User: The target is the bacterial ribosomal silencing factor RsfS: MNSQELLAIAVDAIDNKKGEDTISLEMKGISDMTDYFVVTHGNNERQVQAIARAVKEVANEQNIEVKRMEGYNEARWILIDLADVVVHVFHKDERNYYNIEKLYQDAPLESYSQVAY
The starting nanobody is: QLQLVESGGGLVQAGGSLRLSCTASGFTYRMGWFRQGPGKEREFVASIRWSGGYTYYADSVKGRFTISRDNAKNTLYLQMNSLKSEDTAVYYCAAVTDLTLRPLRSAEEYPYWGKGTRVTVSS

Predicted structure:
Amino acid sequence: MNSQELLAIAVDAIDNKKGEDTISLEMKGISDMTDYFVVTHGNNERQVQAIARAVKEVANEQNIEVKRMEGYNEARWILIDLADVVVHVFHKDERNYYNIEKLYQDAPLESYSQVAY
Amino acid sequence: QLQLVESGGGLVQAGGSLRLSCTASGFTYRMGWFRQGPGKEREFVASIRWSGGYTYYADSVKGRFTISRDNAKNTLYLQMNSLKSEDTAVYYCAAVTDLTLRPLRSAEEYPYWGKGTRVTVSS
Repeated sequence: MNSQELLAIAVDAIDNKKGEDTISLEMKGISDMTDYFVVTHGNNERQVQAIARAVKEVANEQNIEVKRMEGYNEARWILIDLADVVVHVFHKDERNYYNIEKLYQDAPLESYSQVAY
Repeated sequence: QLQLVESGGGLVQAGGSLRLSCTASGFTYRMGWFRQGPGKEREFVASIRWSGGYTYYADSVKGRFTISRDNAKNTLYLQMNSLKSEDTAVYYCAAVTDLTLRPLRSAEEYPYWGKGTRVTVSS
């Protein structure tokens, strides 16, 4: 599974758990450590954990190693390292404080937020 | 190049059921079924995302057809119940490899196609 395919299943899992304002940042040429950051938020700690579990589950189903997952218990900022894709799941109250989008404003950004039926 | 192979078409009497399958040779984010009846343009039937939880149907098949997928087998299914003579068509499997959350309903939005499987519904 290449990094674009991994990105697609990660974003799909986030959307299934109603992750909000989901974006990807293409890190090629900016960081050697990964191909994509994915950034999203949940409205409460339970949703933040549910999004993170969904990402981990879809990775496991495809035999993709979760290299690390940090911050799960606090559920204010969960990092899920899938190597080629790094997923950041914020609590809504923490997202603007860290403002990852601004730190990497030279990275090509894609938005996946839309009204679902 | 991604390849899609349909199977399961055949002759069936009105009111009957049939299940179509489509096996993909690689990753597909969104898959769909289209059909082309005699003298008609190719029309959307149903589509499904990777997760399988978000499905979309043409109004003409809602309640009678069910789309599903098995990602472990790279296989798409269409369960067709309560078949009518107007369901007679060549059924095509279509796929997109790129991430999109929109329910793609236009044939032009799908870059990958199978060769089709014929379904004939007799009166």
Where do they meet?

Reply: All structures and binding outcomes here are computed predictions, not laboratory measurements. Numbering runs sequentially along each chain, without an antibody scheme. The site centres on a target helix with a nonpolar patch (A8, I9, V11) beside a polar one (D12, D15, N16). Binder F27, Y29, W50 and L99 cover the first, while R49 and S51 bond to the second.

User: Round 1 is Y29F. Binder Y29 rests on target A8 and D12, hydrogen bonding to D12. Is the mutation favourable?

Reply: Yes, it is predicted to be favourable and becomes the baseline. F29 still touches both residues, suggesting that the ring matters more than the hydrogen bond.

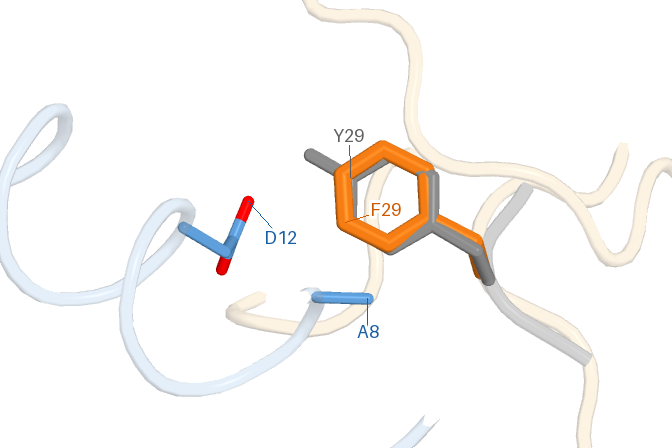
Y29F, with the old side chain gray, the new one orange, and target A8 and D12 blue. These views use one predicted model apiece and draw its polar contacts as dashes; the description keeps to bonds found in a majority of the models.

User: Binder A107 has no stable target contact. Which way does affinity move with A107P?

Reply: Predicted affinity stays put, as does the baseline. Proline makes no lasting contact either, and binder L101 loses target Y112 at no evident cost.

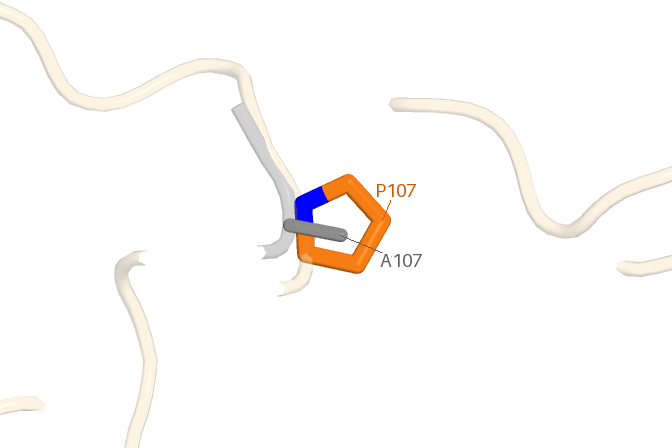
A107P, with no target residue near enough to draw.

User: Binder L99 lies against target A8, V11 and Y112. Is L99I a gain, loss or wash?

Reply: A predicted gain, carried forward. I99 keeps those partners and adds target L7, so its branching may fit this nonpolar patch better. Binder F27 also gains target A8, while binder R49 adds packing against target D15 and a hydrogen bond to N16.

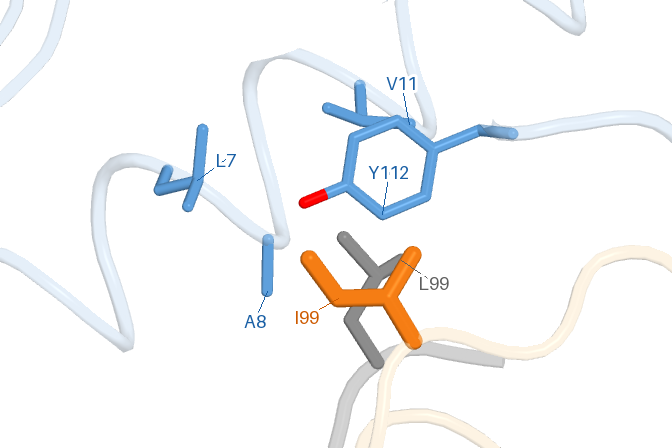
L99I beside target L7, A8, V11 and Y112.

User: Binder W50 touches target I9 and Q62. Does W50M favour binding?

Reply: No, the prediction is unfavourable. M50 trades target Q62 for D12, and binder F27 loses target I9. The broad tryptophan ring probably supports packing that flexible methionine cannot.

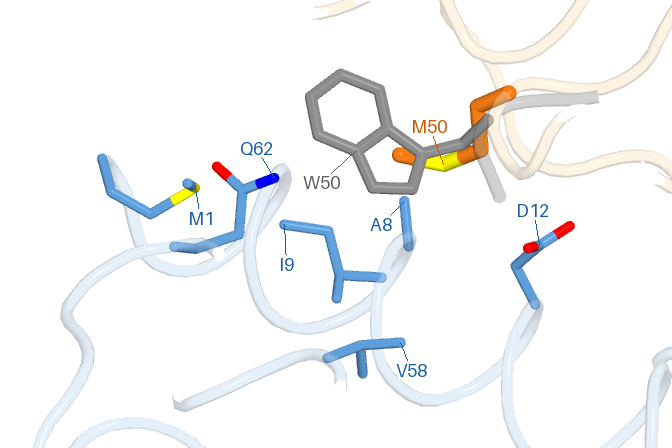
W50M near target I9, D12 and Q62.

User: Binder R49 forms salt bridges with target D12 and D15 and a hydrogen bond to N16; binder R102 grazes target S113 and Q114. Where does affinity go with R49L plus R102Q?

Reply: Sharply downward in the prediction, with no reliable binding pose. Removing the positive charge facing the aspartates is the likely cause, though neither mutation is tested alone.

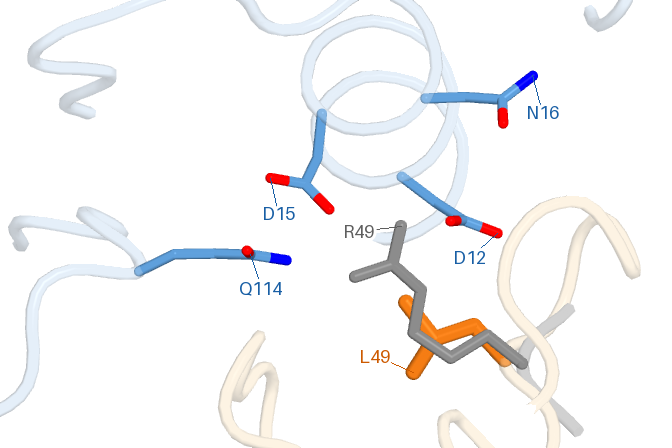
R49L beside target D12, D15 and N16.

User: Binder F27 covers target E5, A8 and I9. Gain, loss or wash for F27S?

Reply: A large predicted loss, leaving the binder's placement uncertain. Serine is presumably too small and polar to cover that helix surface.

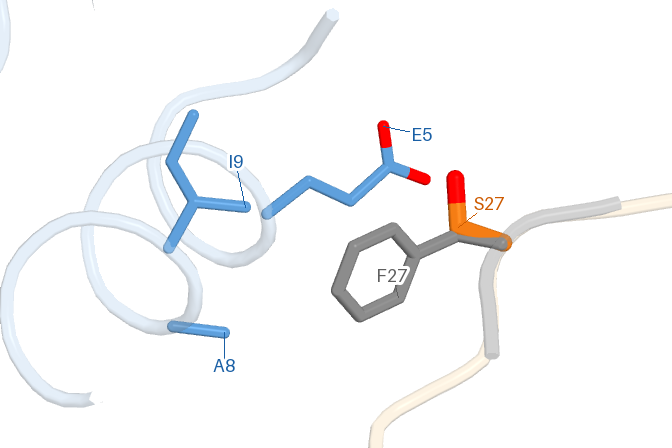
F27S overlaid on the earlier pose, with target E5, A8 and I9.

User: Binder F29 sits against target A8 and D12. Is F29V favourable?

Reply: No, it is predicted to be strongly unfavourable. V29 only brushes A8, apparently lacking the ring's reach. Binder Y54 also loses its bond to the target D15 backbone and its packing against N16, and binder L101 loses target V11.

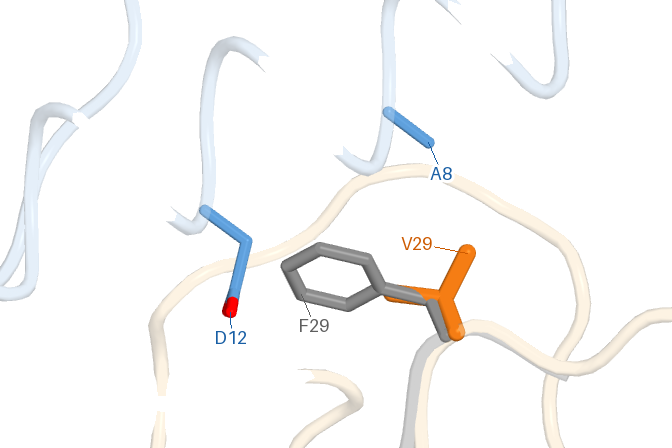
F29V beside target A8 and D12.

User: Binder Y54 contacts target D15, N16 and Q114, hydrogen bonding to Q114 and the D15 backbone; binder V96 has no lasting contact. Which way do Y54H and V96T move affinity?

Reply: Essentially nowhere, by prediction, so neither is kept. H54 hydrogen bonds to target N16, perhaps offsetting tyrosine's lost contacts. T96 finds no steady partner, and binder L101 loses target V11.

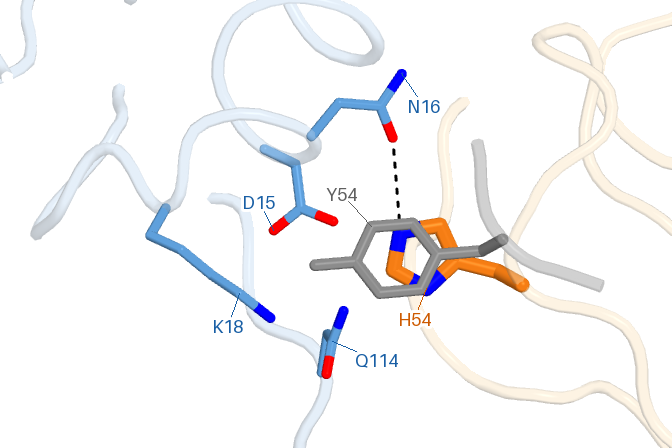
Y54H near target D15, N16, K18 and Q114.

User: Binder G53 grazes target N16, while binder L101 nestles among target V11, D15, Y112, S113 and Q114. G53Y with L101Y: gain, loss or wash?

Reply: A large computed loss, with no dependable pose. Tyrosine may overcrowd the space leucine fills, but G53Y could also contribute.

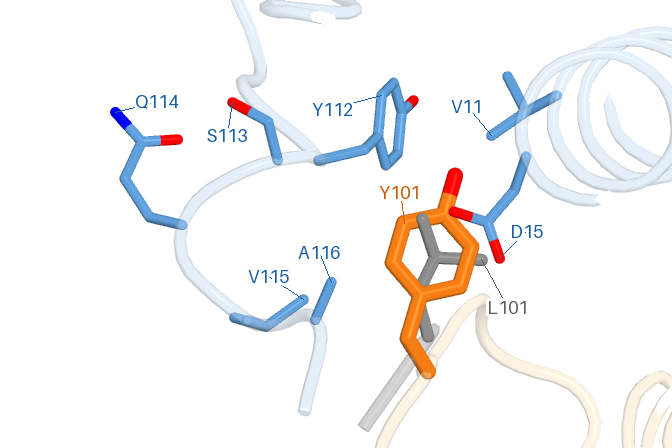
L101Y among target V11, D15, Y112, S113 and Q114.

User: Is G53N with Y54H favourable, given that both original binder residues meet target N16?

Reply: It is predicted to be neutral, and the baseline stands. N53 only skims N16, while H54 again hydrogen bonds to it. This edge of the interface seems tolerant.

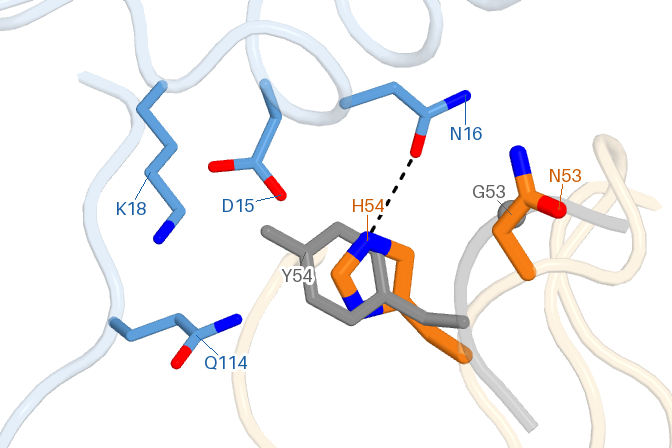
G53N and Y54H near target D15, N16, K18 and Q114.

User: Where does affinity go with G53D alone, at that same light contact with target N16?

Reply: Modelled affinity holds level, so glycine stays. Binder D53 also just brushes N16, probably too peripheral for its charge to matter.

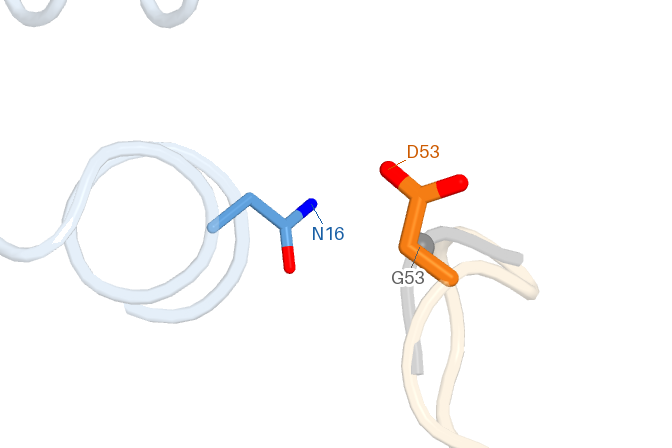
G53D beside target N16.

User: F27Y adds a hydroxyl to the binder ring covering target E5, A8 and I9. Gain, loss or wash?

Reply: A predicted loss. Y27 touches the same residues, so the contacts don't explain it. The hydroxyl may be costly to shield from water.

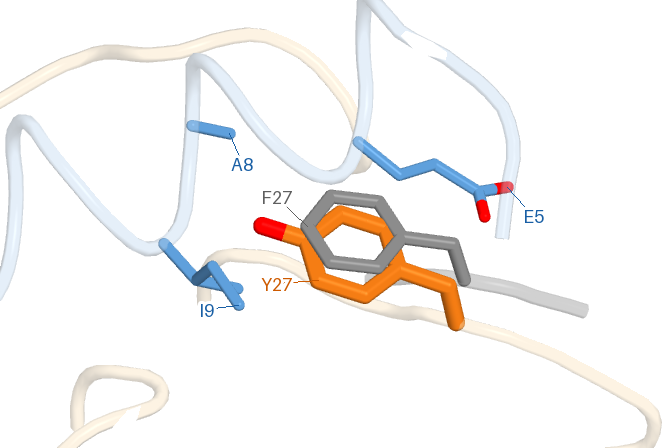
F27Y beside target E5, A8 and I9.

User: Binder S51 hydrogen bonds to target D12 and N16, and also has a backbone bond with D12. Is S51I favourable?

Reply: No, predicted binding is far worse, without a trustworthy pose. Isoleucine lacks the hydroxyl and probably crowds this polar spot.

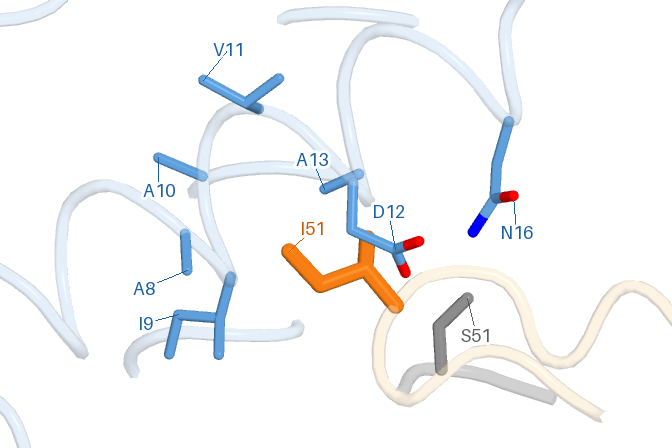
S51I overlaid on the earlier pose, near target D12, A13 and N16.

User: Which direction does affinity take with F29N, replacing the binder ring on target A8 and D12?

Reply: Steeply downward, as computed. N29 scarcely reaches A8, and binder Y54 loses its bond to the target D15 backbone. Like valine, asparagine seems unable to replace the ring's broad surface.

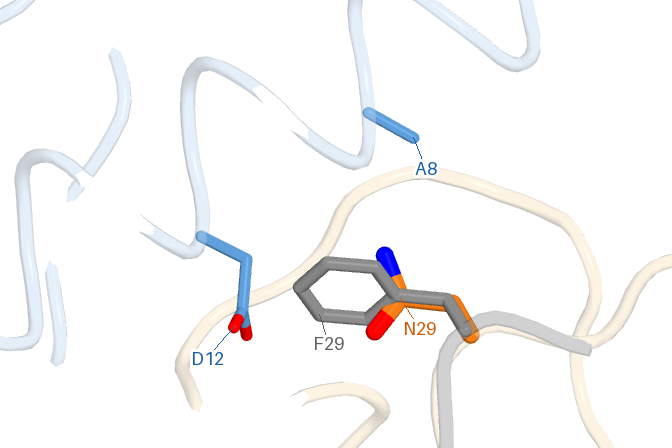
F29N beside target A8 and D12.

User: This round pairs T100I and R105Y, at binder positions lacking stable target contacts. Gain, loss or wash?

Reply: A predicted gain, and both join the baseline. Neither new residue steadily touches the target, so contacts offer no explanation, and neither mutation can be credited alone.

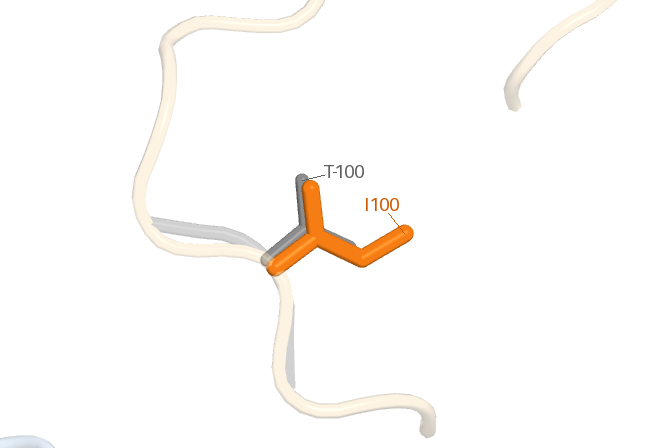
T100I, with no target residue near enough to draw.

User: Binder F27 covers target E5, A8 and I9, and binder S51 bonds to target D12 and N16. Is F27N with S51T favourable?

Reply: No, the prediction is strongly unfavourable, with no settled pose. Losing the ring plausibly hurts, as with F27S, but threonine's share is unknown.

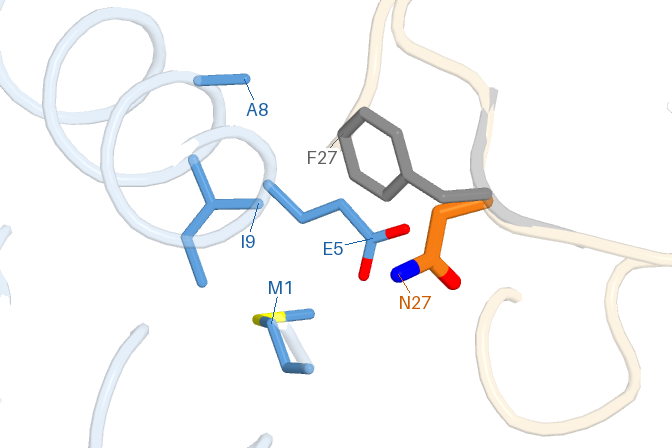
F27N overlaid on the earlier pose, near target E5, A8 and I9.

User: Where does affinity go when F27N removes that ring and L101F replaces the binder leucine between target V11, D15 and the Y112 loop?

Reply: Far downward in the prediction, again without a reliable pose. Lost packing at binder position 27, crowding at 101, or both could be responsible.

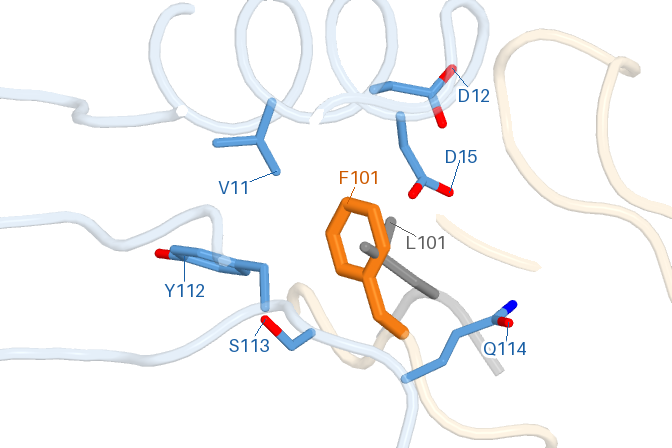
L101F near target V11, D15, Y112 and Q114.

User: F27R puts a charge where the binder ring meets target E5, A8 and I9. Gain, loss or wash?

Reply: A large predicted loss, with no convincing placement. Although E5 is acidic, this surface appears to need a nonpolar ring more than a countercharge.

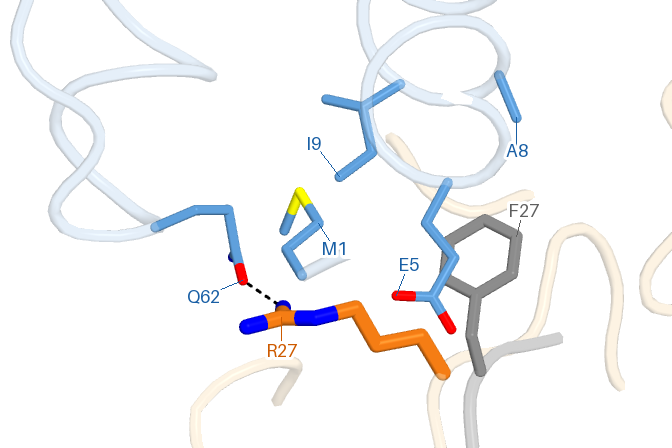
F27R near target E5, A8 and I9.

User: Which design comes out best?

Reply: The one carrying Y29F, L99I, T100I and R105Y, which has a confidently modelled interface and is predicted to bind far better than the start. Its sequence is: QLQLVESGGGLVQAGGSLRLSCTASGFTFRMGWFRQGPGKEREFVASIRWSGGYTYYADSVKGRFTISRDNAKNTLYLQMNSLKSEDTAVYYCAAVTDIILRPLYSAEEYPYWGKGTRVTVSS

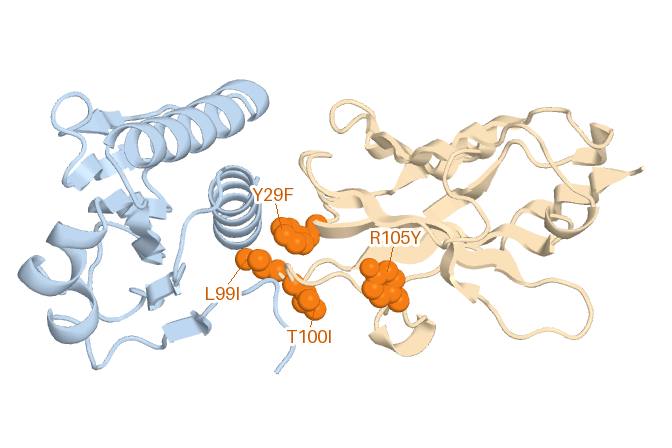
The final complex, with the target pale blue, the binder pale orange and the changed side chains as orange spheres.

User: What does this target want from a binder?

Reply: The predictions favour close nonpolar packing beside a polar anchor. Phenylalanines at binder positions 27 and 29, together with W50, cover the helix around target A8 and I9. Branched aliphatic side chains, binder I99 and L101, bridge target V11 and Y112. For the anchor, binder R49 offers positive charge to target D12 and D15, and binder S51 offers a small hydroxyl to target D12 and N16.

On the binder, positions 53 and 54 tolerate the polar replacements tried, while I100 and Y105 help as a pair for unclear reasons. The predictions argue against shrinking the rings at 27 and 29 or making them polar, and against methionine at 50 or isoleucine at 51. Removing the charge at 49 or putting an aromatic at 101 also looks risky, though that evidence comes only from paired mutations.